Client: What surface does this minibinder cover? The target is a YiiX family permuted papain-like enzyme from Myxococcota.

Target: MTRLRTAALATVTLALALTSTGCNHSLAVSRPKDAKLDAAYTEVWTQEFYREVQDGDIILRRGYAVLSDVILLVTRSDMSHAGIYDAETDTVIDAVSSGVRAIPAAQFLGASHRWRIVRPAGLTRDERHAAVERARATIGTGFDFSGFIGLDDGDRFYCSELVAWALEARDEVYADDVLVTPAELTALGPVVFDSGERGARPTASVDPYWR

Starting binder: MKLEKLMEKLKGFSPEDAEVIEKIIEKLEEFLKKDDDLDDDDEGTPEDVVEFALSVILKRFKKSPKDGDFREELKDFAENLLEKLEEIKKRKKQ

A model of the two together, with the target as the first chain:
């Protein structure tokens, strides 16, 4: 693995960008055309999410929008968005174009082609909850955290920056005034659950008529 | 505009490398301005995504090349990105 990975990086950089041997992400993904199957995925995923999630968990997603495709392309990664889970309200707090918001967890998952739970390591339950409270305090405010972080003036903050700030994890994920990407939040702890791609499971595993 | 301030950081690059990065940003702006069907639940505005992209490029390439050909790596990144943008455009229209 290590030797193949090293040789592949030096020789097959383009091939890794086009075809992945250990990572499977596609550009321009589409929702299942069968609306009943699509809804069944969200329903099953919501139950799996509640079984695994804890307060203050990082929730990563791969969205369906063109902007999501561009983010994956630029970052050479498989996650386009991030938020932090508020167990008290059953919402994901995230930064979007309209500012910081809280949306129902099922709605966040329903917008996802794929999602993951990352559990911040080295934090107690109370510390993860305190991070949720910090994120919650920003709901309805502007998107710009530059004054708090010491970065350039302006609107450079992104969804993953909100999460890193809330967890007080800036020193762990970046050293200067450089932003963090959604996929880089996995540096903060293990991925405790990965949904897989919407539509990839056999119909029998998500359709109640086949279960 | 944060993009203008970010673009000033290109002064630390050779003129040739800065031109490659500027071309990438120009193409991203053109690509994203053509798409009128952006979802409000998305990860930001087109301008946010362009600024994000420039920040990622600066993060990746802000240091002098350590292993191998920095210029070749930047050119490979640019070619792959432009090619994939065209693929996204085609698949979304289909």
């Amino acid at each position: 693995m290590t030797r193949l990975r090293t040789a592949a990086l030096a020789t097959v950089t383009l091939a890794l960008a086009l075809t992945s041997t250990g990572c499977n992400h596609s550009l321009a993904v589409s929702r299942p055309k069968d609306a009943k199957l699509d809804a069944a995925y969200t329903e099953v995923w919501t139950q799996e999410f509640y079984r695994e999630v804890q307060d203050g968990d990082i929730i990563l997603r791969r969205g369906y929008a063109v902007l999501s495709d561009v983010i994956l392309l630029v970052t050479r990664s498989d996650m386009s968005h991030a938020g932090i889970y508020d167990a008290e309200t059953d919402t994901v707090i995230d930064a979007v174009s309209s500012g910081v918001r809280a949306i129902p967890a099922a709605q966040f998952l329903g917008a996802s082609h794929r999602w993951r739970i990352v559990r911040p390591a080295g934090l107690t339950r109370d510390e993860r909850h305190a991070a949720v409270e910090r994120a919650r305090a920003t709901i309805g405010t502007g998107f710009d955290f530059s004054g708090f972080i010491g970065l350039d003036d302006g609107d450079r903050f992104y969804c993953s920056e909100l999460v890193a700030w809330a967890l007080e994890a800036r020193d762990e994920v970046y050293a200067d005034d450089v932003l963090v990407t959604p996929a880089e939040l996995t540096a903060l702890g293990p991925v405790v659950f990965d949904s897989g791609e919407r539509g990839a499971r056999p119909t029998a595993s998500v359709d109640p008529y086949w279960r | 505009m944060k993009l203008e301030k970010l673009m000033e950081k290109l002064k630390g690059f050779s003129p040739e490398d800065a031109e490659v990065i500027e071309k990438i940003i120009e193409k991203l702006e053109e690509f994203l301005k053509k798409d009128d069907d952006l979802d409000d639940d998305d990860e930001g505005t087109p301008e946010d995504v362009v600024e994000f992209a420039l920040s990622v490029i600066l993060k990746r390439f802000k240091k002098s090349p350590k292993d191998g050909d920095f210029r070749e790596e930047l050119k490979d990144f640019a070619e792959n990105l432009l090619e994939k943008l065209e693929e996204i455009k085609k698949r979304k229209k289909q």

Consultant: It covers a largely hydrophobic helical stretch of the target, from Val66 to Thr75, and nearby loops bearing Tyr158 and Leu179. Every structure and verdict here comes from computation, not measurement.

Client: Tag the K5R/F52Q variant: better, worse or tie?

Consultant: Worse, by a wide predicted margin. The binder's Phe52, in helix 3, packs against target Ile71, Thr75, Tyr158, Leu179 and Thr181. Glutamine trades these for Leu67 in a shifted pose, suggesting that a polar amide suits the site poorly. In helix 1, Arg5 loses lysine's faint touch on target Asp153.

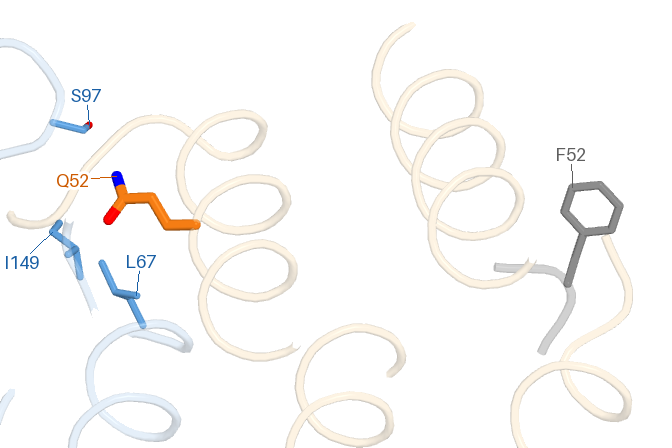
F52Q near target Leu67, Ser97 and Ile149, with the old binder overlaid on the new pose (old side chain gray, new orange, target blue). In every panel, a dashed line is a polar contact in that particular model; a bond that most other predictions lack is treated as absent in the text.

Client: Tell me plainly whether L28P/F52H helps or harms binding.

Consultant: It harms predicted binding severely, leaving no reliable pose. Proline may disrupt binder helix 2, where Leu28 grazes target Val70, and histidine is smaller and more polar than Phe52. Either could be responsible.

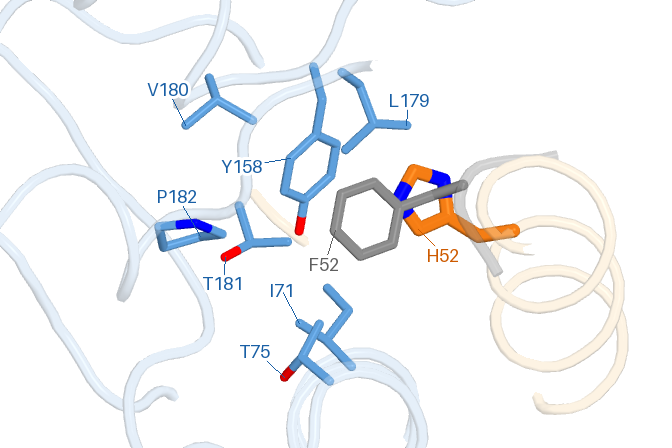
F52H overlaid on the earlier pose, near target Ile71, Tyr158 and Leu179.

Client: True or false: L6Q/L28F costs some binding.

Consultant: True, a large predicted loss. The binder shifts: its Gln6 reaches target Leu179, its Phe52 loses that residue, and Phe28 makes no stable contact. Both leucines barely engage the target, so they may support the binder's fold.

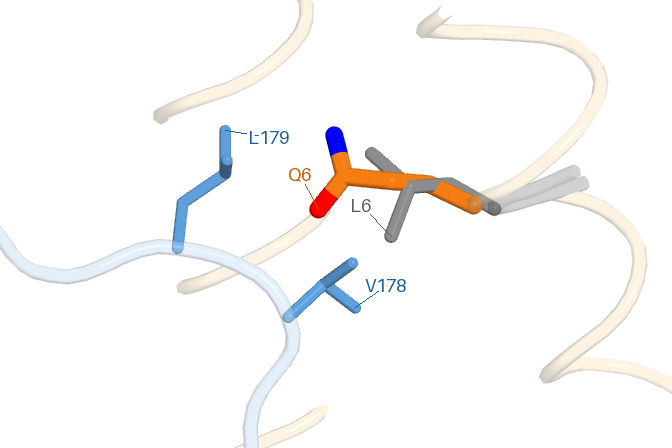
L6Q near target Val178 and Leu179, with the old binder overlaid on the new pose.

Client: I'm considering ordering A53S/F77G. Is it better or worse than the best design so far?

Consultant: Worse; predicted binding drops. The binder's Ser53 keeps alanine's contact with target Val74, but Gly77 loses phenylalanine's packing on target Arg76. Glycine may also loosen helix 4.

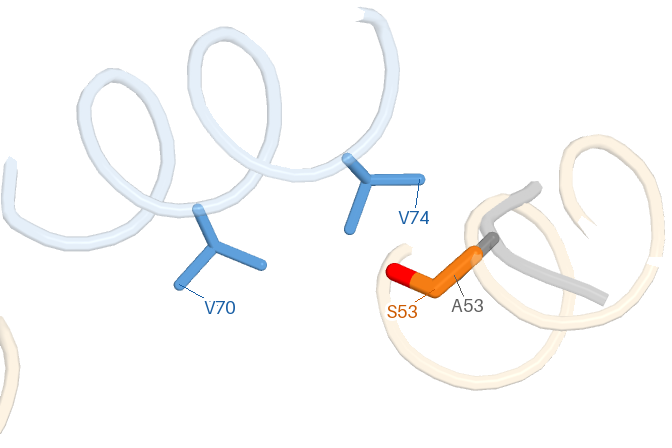
A53S beside target Val70 and Val74.

Client: Classify E43Q/F52W: affinity-enhancing, affinity-reducing or neutral?

Consultant: Affinity-reducing, as modelled. The binder's loop residue 43 keeps its hydrogen bonds to target Ser68 and Ser80 but loses packing. Tryptophan reaches target Cys159, Pro182 and the Val180 backbone while giving up Thr75 and Thr181, so the larger ring may fit less well.

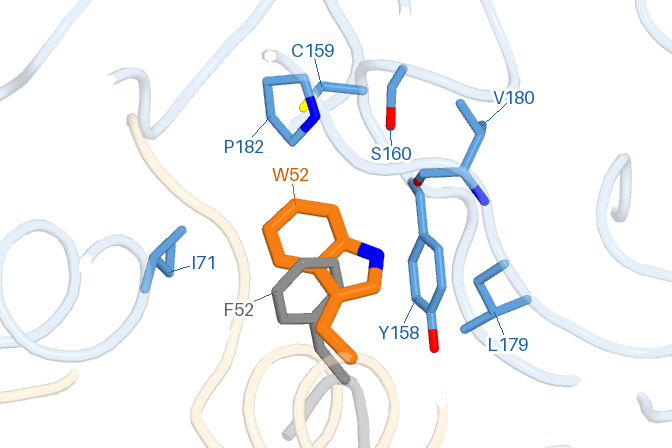
F52W among target Ile71, Tyr158, Cys159 and Pro182.

Client: Which tag does D48N/F77I get?

Consultant: Worse, by prediction. Binder position 48, in helix 3, has no stable target contact either way. Ile77 leaves target Arg76 and only brushes Leu73, perhaps a poor substitute for a flat ring.

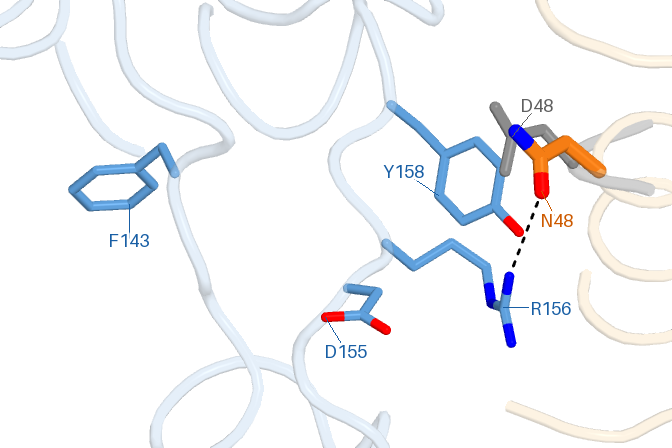
D48N near target Phe143, Arg156 and Tyr158.

Client: Does G44Q/K66D help or harm?

Consultant: It helps predicted binding, making this the best design so far. In the binder's loop, Gln44 adds light contacts with target Ile71 and His81. Its neighbor Glu43 exchanges hydrogen bonds to target Ser68 and Ser80 for a backbone bond with Ser97 and packing on Val96. The loop may settle better, though binder position 66, off the interface, could contribute too.

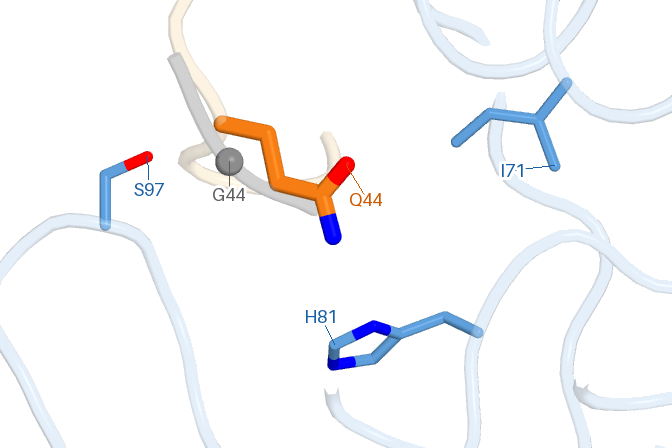
G44Q near target Ile71, His81 and Ser97.

Client: With those carried forward, true or false: F52L/R91T costs binding.

Consultant: True, and the computed loss is large. Although hydrophobic, the binder's Leu52 misses target Thr75 and Thr181. In helix 4, Thr91 loses arginine's contact with target Ala28 and hydrogen bond to the Leu27 backbone. The pose shifts, perhaps because both replacements lack reach.

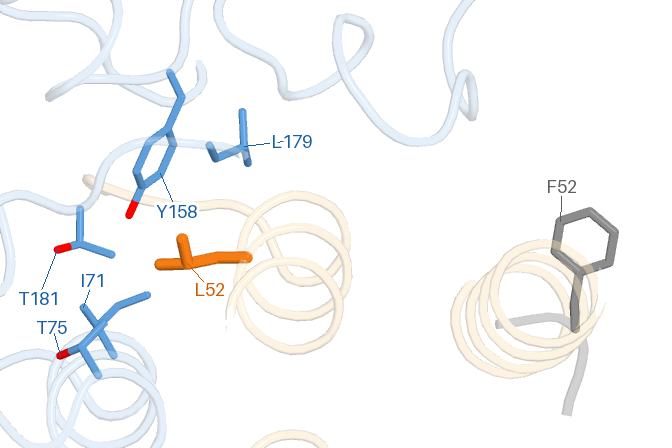
F52L near target Ile71, Thr75 and Tyr158, with the old binder overlaid on the new pose.

Client: Should I expect better or worse from ordering F77Q/L81M?

Consultant: Much worse; predicted binding falls. Yet in binder helix 4, Gln77 adds a hydrogen bond to target Arg76, and Met81 touches target Val74 as well as Leu73. The contacts don't explain the loss.

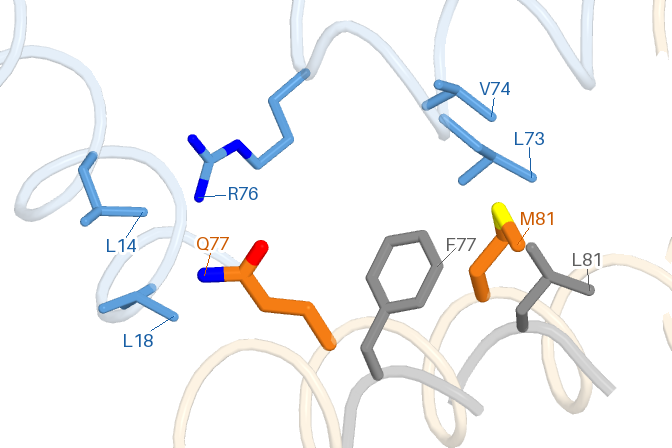
F77Q/L81M near target Leu73, Val74 and Arg76.

Client: How would you classify K84Q/L85K?

Consultant: Strongly affinity-reducing in the prediction. The binder's Lys84 lies against target Leu27 and Leu73, which glutamine only skims, and Lys85 loses leucine's hold on Leu73. The pose shifts and neighboring helix 4 contacts go, suggesting this patch favors nonpolar packing.

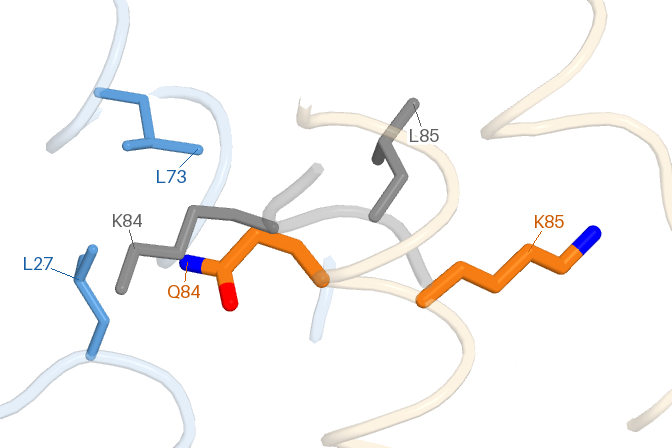
K84Q/L85K near target Leu27 and Leu73, with the old binder overlaid on the new pose.

Client: Better, worse or tie for K5Q/K9P?

Consultant: A predicted tie. The binder's Gln5 gives up lysine's salt bridge with target Asp153, while Pro9 just grazes target Leu151. This part of helix 1 appears to contribute little.

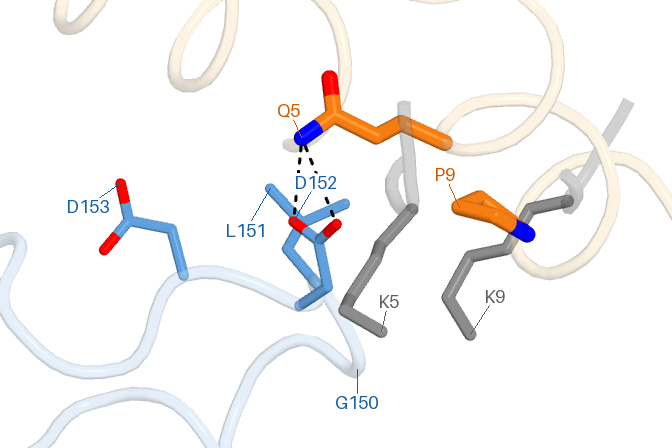
K5Q/K9P near target Leu151, Asp152 and Asp153.

Client: Is E43L/D48S a help or a harm?

Consultant: Neither, really, as computed. The binder's Leu43 keeps the backbone bond to target Ser97 and packs on Arg101 as well as Val96. Ser48 loses the bonds that aspartate now makes to target Ser97 and Arg156. Gain and loss may cancel.

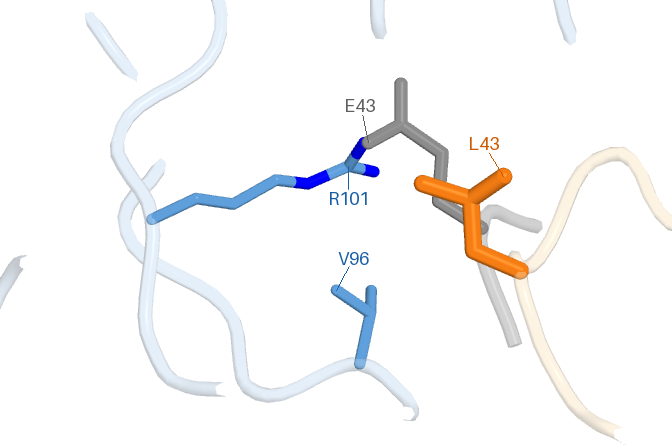
E43L beside target Val96 and Arg101.

Client: True or false: K5R/T45R costs binding.

Consultant: False; it gains predicted binding and becomes the best design so far. The binder's loop residue Arg45 keeps threonine's backbone bond to target Ser97 and adds packing there, despite the like charge of target Arg156 nearby. Binder Gln44 gains contacts with target Ala95 and Val96, while Arg5 loses the salt bridge to target Asp153. A snugger loop is a plausible cause, but neither mutation is isolated.

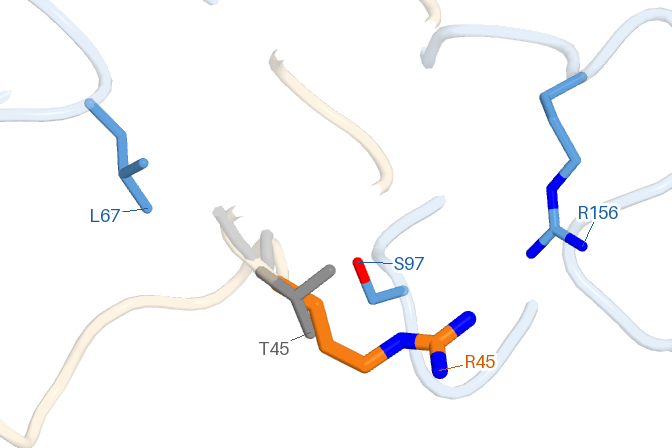
T45R near target Leu67, Ser97 and Arg156.

Client: Building on that, would an order for F52M/R91V bring something better or worse?

Consultant: Worse; modelled binding drops and the pose shifts. The binder's flexible Met52 misses target Leu179 and Thr181, perhaps covering the site less fully than a ring. Val91 keeps target Ala28 but loses arginine's hydrogen bond, now to the Asn24 backbone.

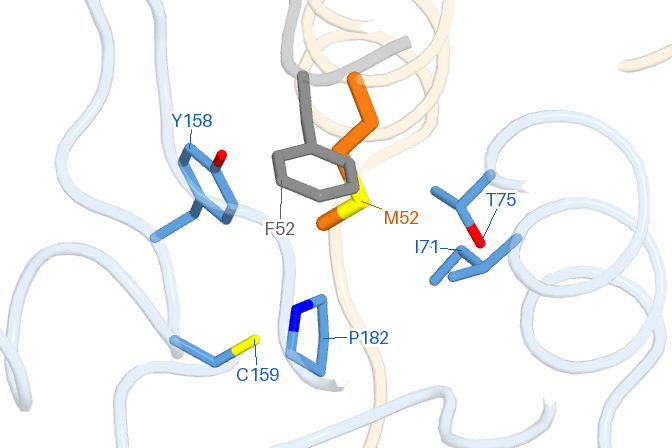
F52M near target Ile71, Thr75 and Tyr158, with the old binder overlaid on the new pose.

Client: Which class does E8K/F77Y fall into?

Consultant: Affinity-reducing, with a large predicted loss and a different pose. The binder's Phe77 now rests on target Val74, and tyrosine loses that contact, possibly because its hydroxyl is hard to accommodate. Position 8, in helix 1, has no stable target contact either way.

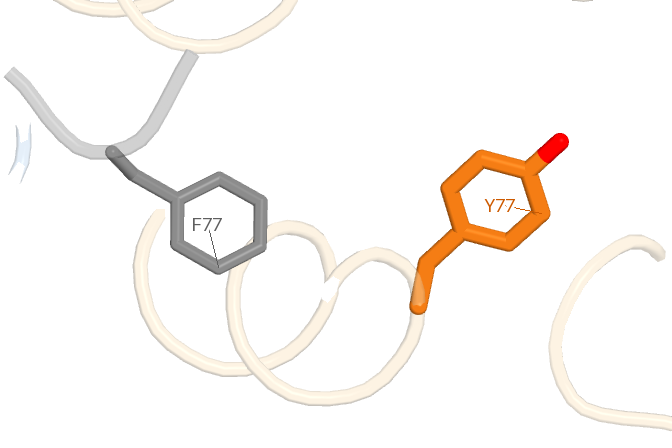
F77Y, with the old binder overlaid on the new pose and no target residue close enough to draw.

Client: And your tag for R45S/K92R?

Consultant: A tie, by prediction. The binder's Ser45 keeps the backbone bond to target Ser97 and replaces packing with another hydrogen bond, so arginine seems dispensable there. In helix 4, Arg92 adds a salt bridge to target Asp69 and hydrogen bonds to the Tyr64 and Ala65 backbones, without net benefit.

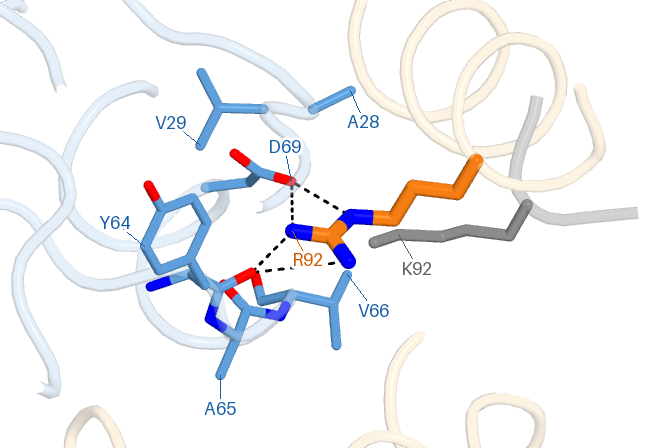
K92R near target Tyr64, Ala65 and Asp69.

Client: Does F77Y/K92R help or harm?

Consultant: It harms predicted binding greatly. The binder shifts, its Tyr77 losing target Val74 and its Arg92 losing target Ala28 and Val66. Since K92R is tolerated alongside R45S, and both F77Y variants fare badly, tyrosine is the likelier cause.

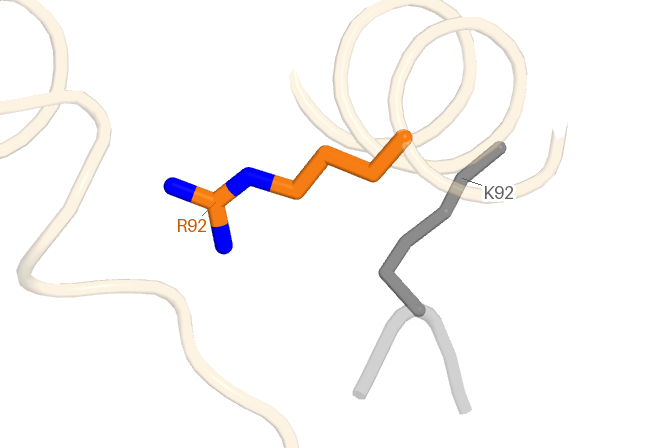
K92R, with the old binder overlaid on the new pose and no target residue close enough to draw.

Client: Which design is best overall?

Consultant: The one carrying K5R/G44Q/T45R/K66D, which has a confidently modelled interface and is predicted to bind better than the start.

Its sequence: MKLERLMEKLKGFSPEDAEVIEKIIEKLEEFLKKDDDLDDDDEQRPEDVVEFALSVILKRFKKSPDDGDFREELKDFAENLLEKLEEIKKRKKQ

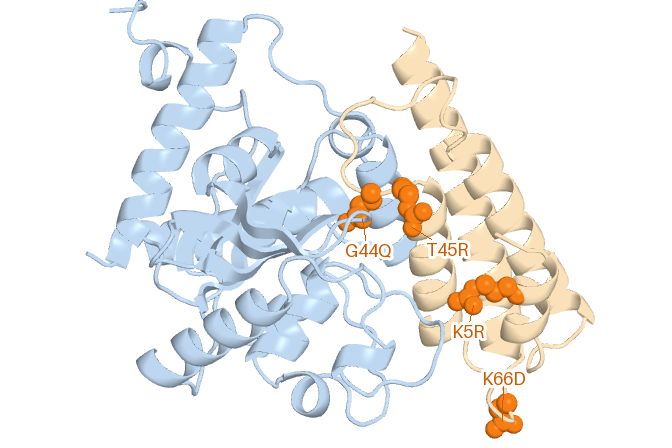
The final complex, with the target pale blue, the binder pale orange and side chains changed from the start as orange spheres.

Client: What does this target want from a binder?

Consultant: The predictions favor a hydrophobic center: binder Phe52 among target Ile71, Thr75, Tyr158, Leu179 and Thr181, with binder Val49, Ala53 and Val56 along the target's helix. They favor phenylalanine at binder position 77, and the carbon chains of Leu81, Lys84 and Ile88 over the target's Leu27 and Leu73 patch. The binder loop does best with Gln44 and backbone bonds to target Ser97, while side chains at 43 and 45 have some latitude.

They disfavor replacing either phenylalanine, even with another aromatic, and variants altering binder Leu28, Leu85 or Arg91 also fare poorly. Because every trial pairs two mutations, these single-position preferences remain inferences.